The nanobody (VHH) covers a patch on a bacterial ribonuclease HI family protein where strands, a connecting loop and a helical segment meet. Aromatic and aliphatic side chains line this surface, with charged residues around them.

Target sequence: MTQALKIFCDGGARGNPGPAAIGFVIYNQQGELIHRQGIAIGKATNNVAEYQGVIHSLKWLKQNYLNKYKPTMINFNLDSKLVVNQLSGLFKIKKPHLQKLVLLIKQLERELVVPVTYCYIPREKNYLADQLLNQALDQLMS

Starting nanobody sequence: QVQLVETGGGLVQPGGSLRLSCTASGFTISNYDMTWYRQAPGKQRELVAVILVDGSPFNYTDSVRGRFTISRDNTKNMVYLQMNSLKPEDTAVYYCNVFSLDSWGQGTQVTVSS

Backbone model:
Amino acid sequence: MTQALKIFCDGGARGNPGPAAIGFVIYNQQGELIHRQGIAIGKATNNVAEYQGVIHSLKWLKQNYLNKYKPTMINFNLDSKLVVNQLSGLFKIKKPHLQKLVLLIKQLERELVVPVTYCYIPREKNYLADQLLNQALDQLMS
Amino acid sequence: QVQLVETGGGLVQPGGSLRLSCTASGFTISNYDMTWYRQAPGKQRELVAVILVDGSPFNYTDSVRGRFTISRDNTKNMVYLQMNSLKPEDTAVYYCNVFSLDSWGQGTQVTVSS
């Protein structure tokens, strides 16, 4: 029996565009750790990296978690109000390359067959996701 | 029911040391990422240290780097903050927290008096 998942997720680049990475950490409803990961994603802008963080989180769940468990919902915590509002359908997306990323995210949501929500959190509450992405960039550059 | 109790605070001279303890009850900490925060009067609560499920510490602020060490003892269900070389700017209420939950204890007052 599984319950709601909490995901903290972030993406960033060193330069805009520049070397980029994402970080995400997944907890169950009781707050226990399920998974954490930082991944270098090549050259990207900060905006692209933020969307890529969500994409990587959803892909990980599809590939590694949902074959065993069916959570009641997936709650993303993001520190970008813009990304939250765009993924929640509140803002229109004008830039074609961002439209493509949002369309991919919505396709992944449909494939999961689990409700997905997006919530804004202050940056200081997203420090684990930020640390994961920076560790991934540090390892790439060492 | 998640409960966190911080102890070990007090009045100390600059350069002194204190060891803070966080006792968890209502859950076992072994699968939880644990944190210490502090809040000085009139300031926002700030992250001090993180200890991950695997025991790895990280995310120390620059102002405490090399002076504070977070640790965990899963068998005692406790998290610690060893504070060395204390400075007046370390004066604050220190809080233990479970990262993935918004669950806070009462805090413990640390006062470093010059």

Every structure and binding outcome described here is computed, and nothing has been measured. Residues are numbered sequentially along each chain, without an antibody numbering scheme.

At the start, the binder's CDR1 lies along the target's loop from Gln30 to Leu33 and reaches the strand residues Tyr27 and Arg36. CDR2 and a framework leucine cover the target's helical Tyr127 and Leu128, while CDR3 extends across its Lys6, Phe8 and Tyr27. Each trial makes one or more replacements in the template, the best binder up to that point, and is compared with it.

Trial 1 combines Y32R+D33I in CDR1. Binder Tyr32 hydrogen-bonds to the backbone of target Gln30 and rests against Gly31 and Glu32, while binder Asp33 hydrogen-bonds to target Tyr27 and forms a salt bridge with Arg36. For this variant, predicted affinity falls sharply. No reliable binding mode emerges. Isoleucine can make neither of the aspartate's polar interactions, a plausible cause, although the two replacements are not separated.

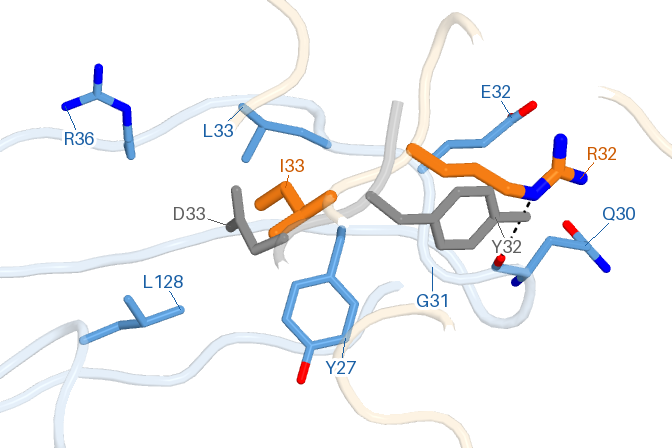
Y32R+D33I near target Tyr27, Gln30, Glu32 and Arg36, with old side chains in gray, new ones in orange and target residues in blue. Dashes in these pictures mark polar contacts in a single prediction; only those that persist from model to model count as bonds in the text.

Trial 2 tests D33E+S100P, again at the aspartate paired with target Arg36. Binder Ser100, in CDR3, touches target Tyr27 and hydrogen-bonds to Lys6 through its own backbone and to the backbone of Gly31. Introducing the pair greatly lowers computed affinity, and the complex cannot be modelled with confidence. Glutamate may carry the charge too far out, and proline lacks both a backbone NH and a hydroxyl, so either could be responsible.

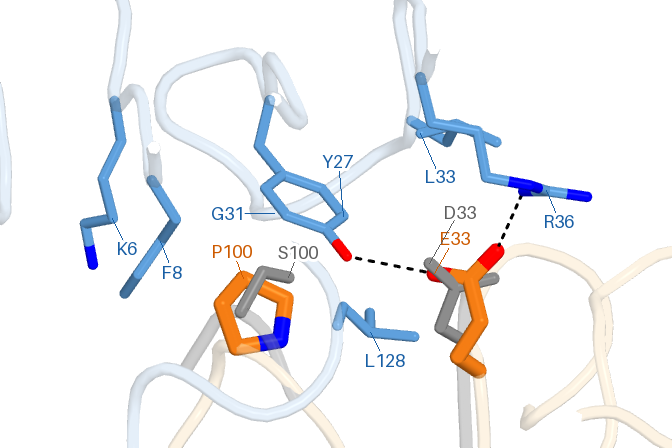
D33E+S100P with target Lys6, Tyr27, Gly31 and Arg36.

Trial 3 makes V53L in CDR2, where the valine leans against target Leu33. The replacement is predicted to hurt binding severely, leaving the nanobody's placement uncertain. Since both residues are hydrophobic, the position may depend on valine's compact, β-branched shape.

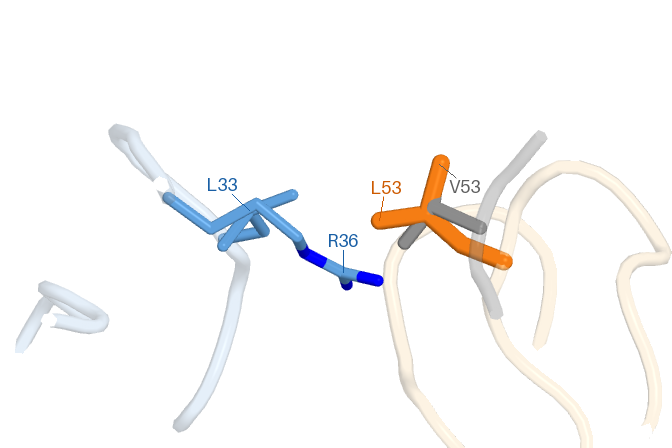
V53L beside target Leu33 and Arg36.

Trial 4 pairs T35Y+F58L. Binder Thr35, in CDR1, only grazes target Tyr127, and Phe58, in CDR2, lies against target Leu128 and Gln131. The variant shows much weaker predicted binding and no dependable docking arrangement. A tyrosine might crowd the space that threonine occupies, but this trial cannot divide the loss between the replacements.

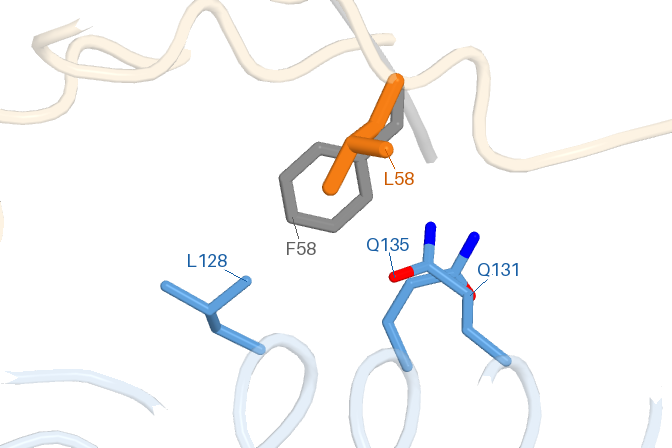
The F58L replacement with target Leu128, Gln131 and Gln135.

Trial 5 applies D33L alone to the binder residue that bonds with target Tyr27 and Arg36. In the model, it renders the binder far less sticky toward the target, with no trustworthy complex. Leucine is similar to aspartate in size and branching, so the missing carboxylate is the likely explanation.

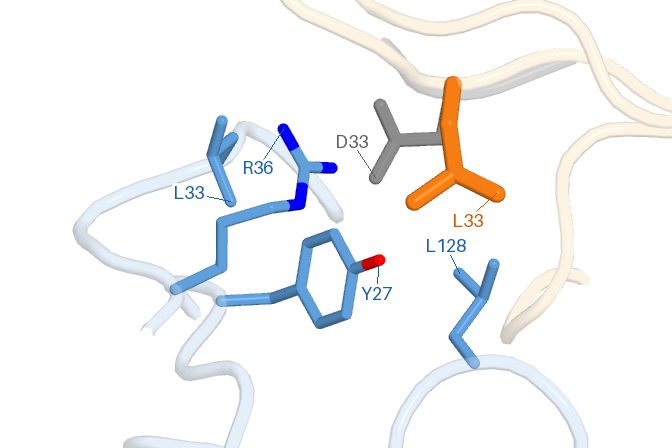
D33L laid onto the template's pose, with target Tyr27, Leu33, Arg36 and Leu128.

Trial 6 makes F99Y in CDR3, where the phenylalanine sits among target Phe8, Tyr27, Tyr127 and Leu128. Predicted affinity rises, and the variant becomes the template. The ring stays against target Tyr27 and Leu128 and gains a hydrogen bond to the backbone of Lys125, while binder Asp102 forms a salt bridge with that same lysine. The added hydroxyl probably gives a hydrophobic anchor a polar attachment as well.

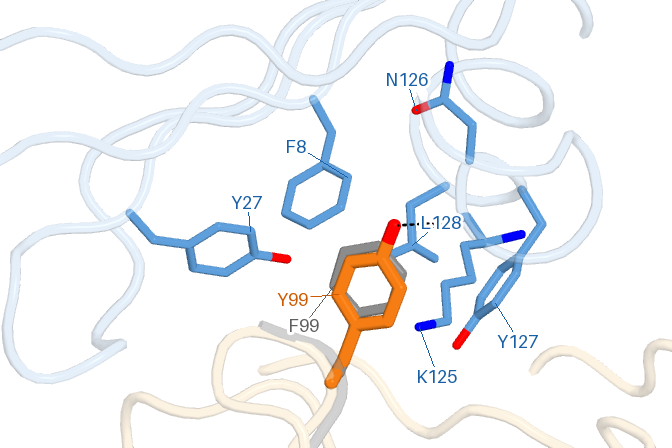
F99Y among target Phe8, Tyr27, Lys125, Tyr127 and Leu128.

Trial 7 introduces Y32D+S100V. Binder Tyr32 lies along the target's loop from Gln30 to Glu32, and binder Ser100 bonds with target Lys6 and Gly31. The pair steeply lowers expected affinity and yields no well-defined complex. The aspartate could be repelled by target Glu32, and valine removes the serine's hydroxyl, but their shares are unknown.

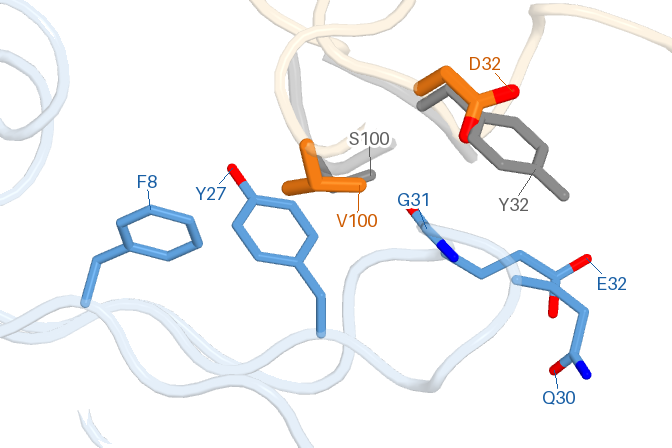
Y32D+S100V with target Tyr27, Gln30, Gly31 and Glu32.

Trial 8 tests L52Y in CDR2, where the leucine contacts target Arg36 and Leu128. This replacement is predicted to hurt binding badly. Tyrosine reaches the same two residues, but the salt bridge from binder Asp102 to target Lys125 disappears. The larger ring may shift the nanobody, although the contacts do not fully explain so large a loss.

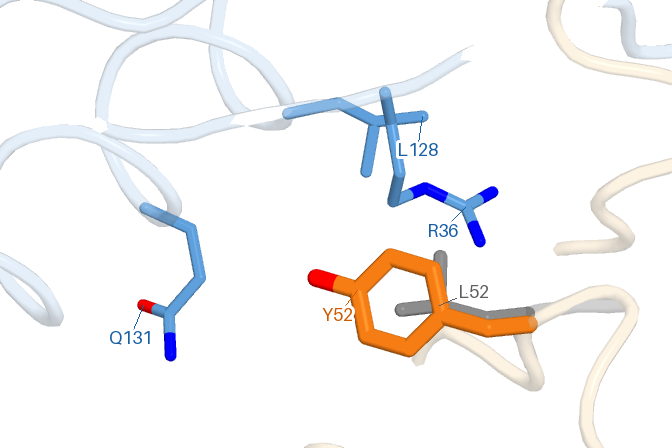
L52Y near target Arg36, Leu128 and Gln131.

Trial 9 makes Y99V at the binder tyrosine that touches target Tyr27 and Leu128 and bonds to the Lys125 backbone. The variant shows greatly reduced binding in the prediction, with no credible orientation on the target. Valine is probably too short to fill a space that accepts either phenylalanine or tyrosine.

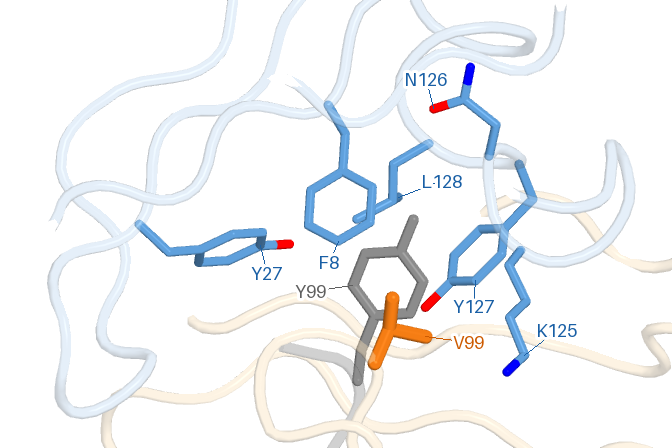
Y99V with target Phe8, Tyr27, Lys125, Tyr127 and Leu128.

Trial 10 applies F58L alone. In the current template, binder Phe58 touches target Tyr127 and Gln131. The replacement makes the binder stickier in the model and is carried forward with F99Y. Leucine retains only the Tyr127 contact, and the backbone of neighboring binder Asn59 now hydrogen-bonds to that tyrosine. The smaller side chain may let CDR2 settle closer. This also points to T35Y as the problem in trial 4, though that template lacked Tyr99.

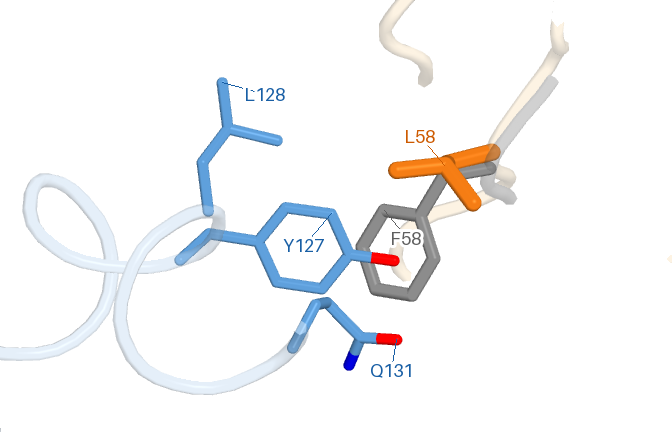
F58L beside target Tyr127, Leu128 and Gln131.

Trial 11 combines V50L+S100Y. Binder Val50, in CDR2, rests against target Tyr127 and Leu128, and Ser100 contacts target Lys6, Tyr27 and Gly31. Computed affinity falls far below the template's. Leu50 keeps the valine's partners, and Tyr100 spreads over target Lys6, Phe8 and Tyr27 while bonding to the backbones of Asn28, Gln29 and Gly31. However, the backbone hydrogen bond to Lys6 is lost, and binder Asp33 and Leu101 part from target Leu128 and Gly31, respectively. Added bulk at either position may displace its neighbors.

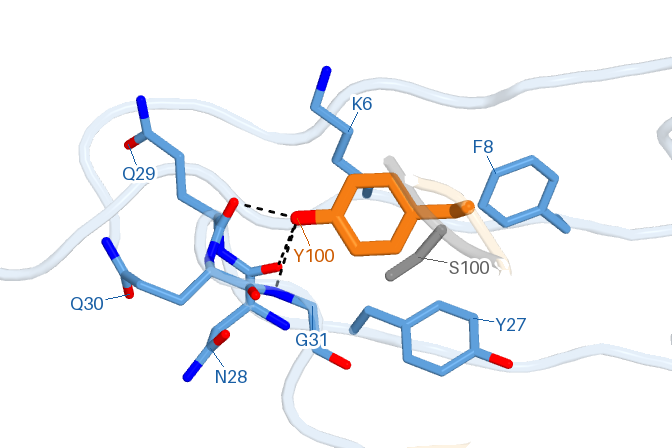
The S100Y replacement with target Lys6, Phe8, Tyr27 and the stretch from Asn28 to Gly31.

Trial 12 tests Y99N+S100N. In this template, binder Tyr99 touches target Phe8, Tyr27 and Leu128 and bonds to the backbones of Lys125, Tyr127 and Leu128, while Ser100 bonds with target Lys6 and Gly31. Introducing the asparagines strongly lowers predicted affinity. Asn99 hydrogen-bonds to target Tyr27 and Tyr127 but gives up the ring's packing, and Asn100 keeps the Lys6 bond but not the one to Gly31. Binder Asp33 and Val50 also lose target Leu128, and Asn59 loses its bond to Tyr127. Removing the ring is a likely contributor, as with Y99V.

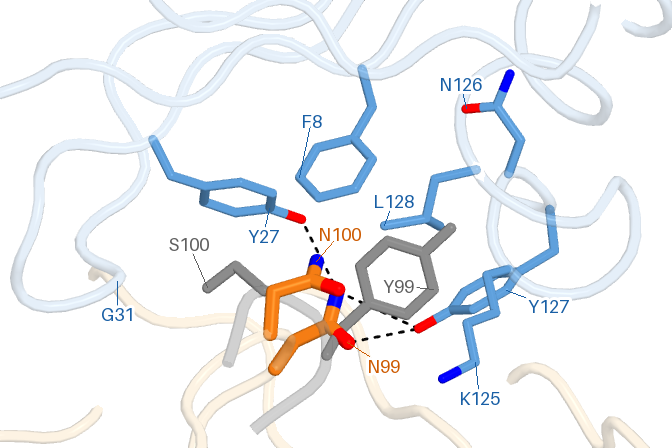
Y99N+S100N with target Phe8, Tyr27, Gly31, Tyr127 and Leu128.

Trial 13 makes N31R in CDR1. The asparagine touches target Glu32 and shares a main-chain hydrogen bond with target Leu33. The replacement appears binding-neutral in the prediction and is not kept. Arginine preserves both contacts and adds a salt bridge to Glu32, which may be too exposed to water to contribute much.

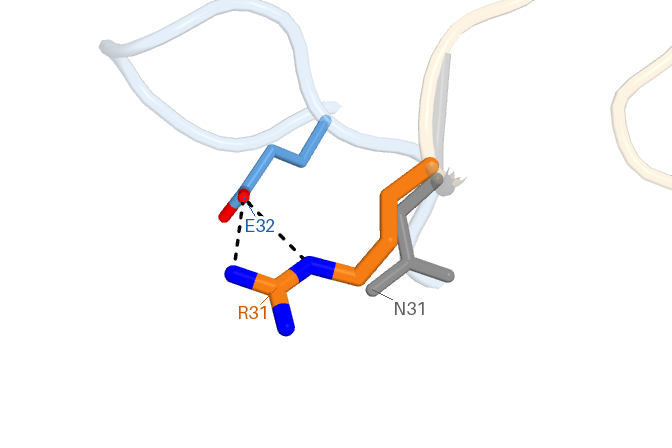
N31R beside target Glu32.

Trial 14 pairs Y32R+L52S. Binder Tyr32 rests against target Gly31 and Glu32, and Leu52 against target Arg36 and Leu128. The variant shows reduced predicted binding. Arg32 keeps the loop contacts and bonds to the backbone of target Gln30, but Ser52 only brushes Arg36. Binder Asp33 and Val50 lose target Leu128, although Leu58 gains it. Poorer hydrophobic coverage around that target leucine may account for the decline.

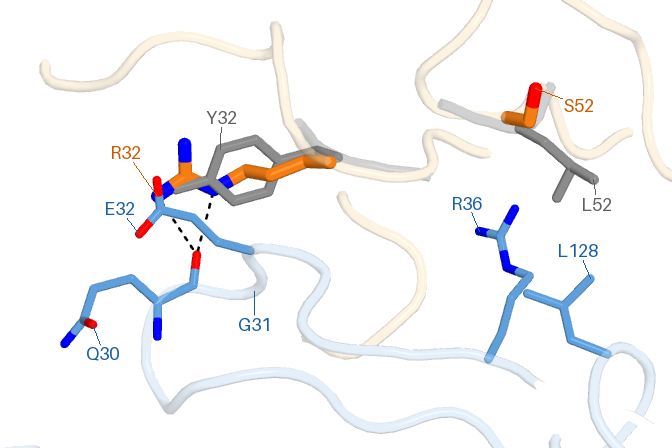
Y32R+L52S with target Gln30, Gly31, Glu32, Arg36 and Leu128.

Trial 15 introduces Y32R+L101F. Binder Tyr32 again lies against target Gly31 and Glu32, and Leu101, in CDR3, touches target Gln30 and Gly31. Together the replacements render the binder stickier in the model, and both enter the template. Arg32 adds a hydrogen bond to the Gln30 backbone, and Phe101 lies against Gln30. Binder Asp102 gains a salt bridge with target Lys6 and Ser100 reaches Phe8, although Ser100 loses its Gly31 bond and Leu52 its Arg36 contact. The two may grip the loop better, but neither can be credited alone. Arginine is evidently tolerated here, which directs suspicion to its partners in trials 1 and 14.

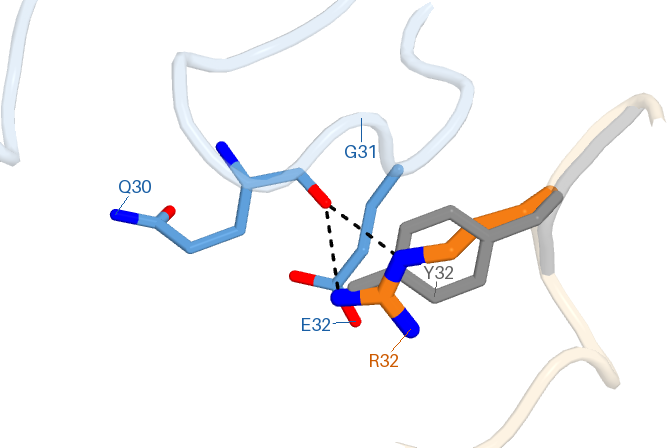
The Y32R replacement with target Gln30, Gly31 and Glu32.

Trial 16 combines N31I+Y99K. Binder Asn31 hydrogen-bonds to the backbone of target Leu33, and Tyr99 fills the space by target Phe8, Tyr27 and Leu128 while bonding to nearby backbone. Predicted affinity drops steeply. Ile31 keeps only the main-chain bond to Leu33 and touches target Glu32. Lys99 contacts target Tyr27, Tyr127 and Leu128 but makes none of the tyrosine's hydrogen bonds, and binder Leu47 loses its backbone bond to target Glu124. A flexible, charged chain probably substitutes poorly for the ring, though N31I may contribute.

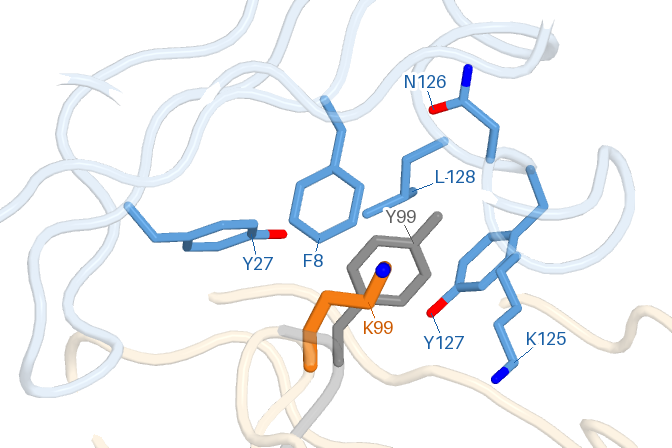
The Y99K replacement among target Phe8, Tyr27, Lys125, Tyr127 and Leu128.

Trial 17 tests D33Q. The binder's aspartate bonds with target Tyr27 and Arg36 and now also touches Leu128. Introducing glutamine greatly lowers computed affinity, and no convincing bound structure results. Glutamine can hydrogen-bond but is longer and uncharged, suggesting that polarity alone is insufficient.

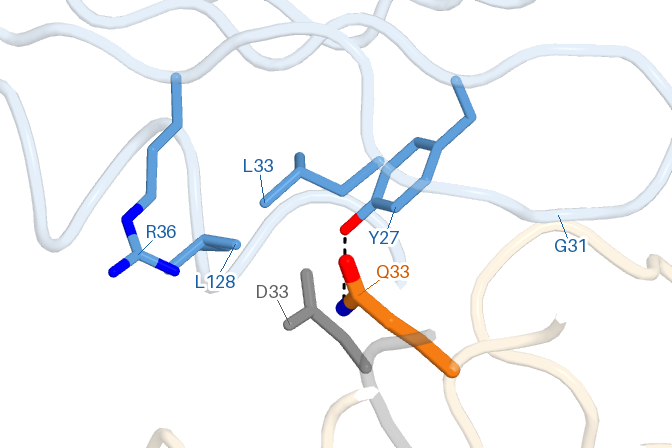
D33Q with target Tyr27, Leu33, Arg36 and Leu128.

The best design overall comes from trial 15 and carries Y32R+F58L+F99Y+L101F. It is predicted to bind far better than the starting nanobody, and its interface is modelled with confidence.

Final nanobody sequence: QVQLVETGGGLVQPGGSLRLSCTASGFTISNRDMTWYRQAPGKQRELVAVILVDGSPLNYTDSVRGRFTISRDNTKNMVYLQMNSLKPEDTAVYYCNVYSFDSWGQGTQVTVSS

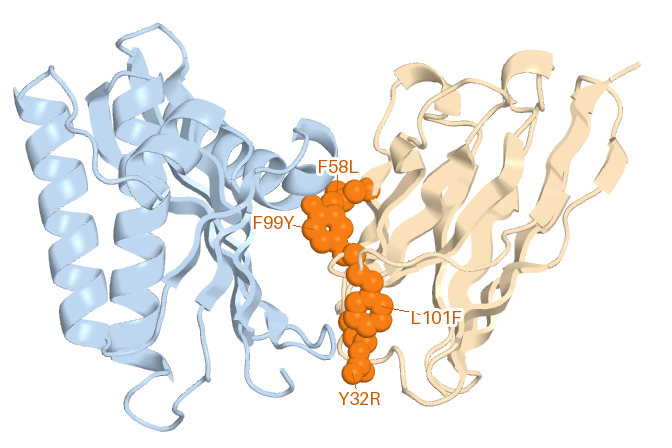
The whole final complex, with the target in pale blue, the binder in pale orange and side chains that differ from the start as orange spheres.

Against this target, the predictions favor two anchors. One is a short, acidic side chain at binder position 33, where aspartate engages target Tyr27 and Arg36. The other is an aromatic ring at binder position 99, preferably tyrosine, which fits among target Phe8, Tyr27 and Leu128 and bonds to the backbone of the helical segment. Around them, the models favor modestly sized aliphatic residues: binder Val50, Leu52 and Leu58 over target Tyr127 and Leu128, and Val53 against target Leu33.

At the edge, binder Arg32 and Phe101 are favored as a pair on the target's Gln30 loop, and binder Asp102 complements target Lys6 and Lys125. Binder position 31 accepts asparagine or arginine, both keeping the main-chain bond to target Leu33. Serine remains the supported choice at binder position 100, although its alternatives appear only in combinations.

The predictions argue against removing the charge at binder position 33, giving up the ring at 99, or enlarging 52 or 53, and less directly against shrinking 52 or adding bulk at 35, 50 or 100. Extra contacts alone do not ensure better predicted binding, and the favored replacements are those that leave the anchors and their surrounding packing largely in place.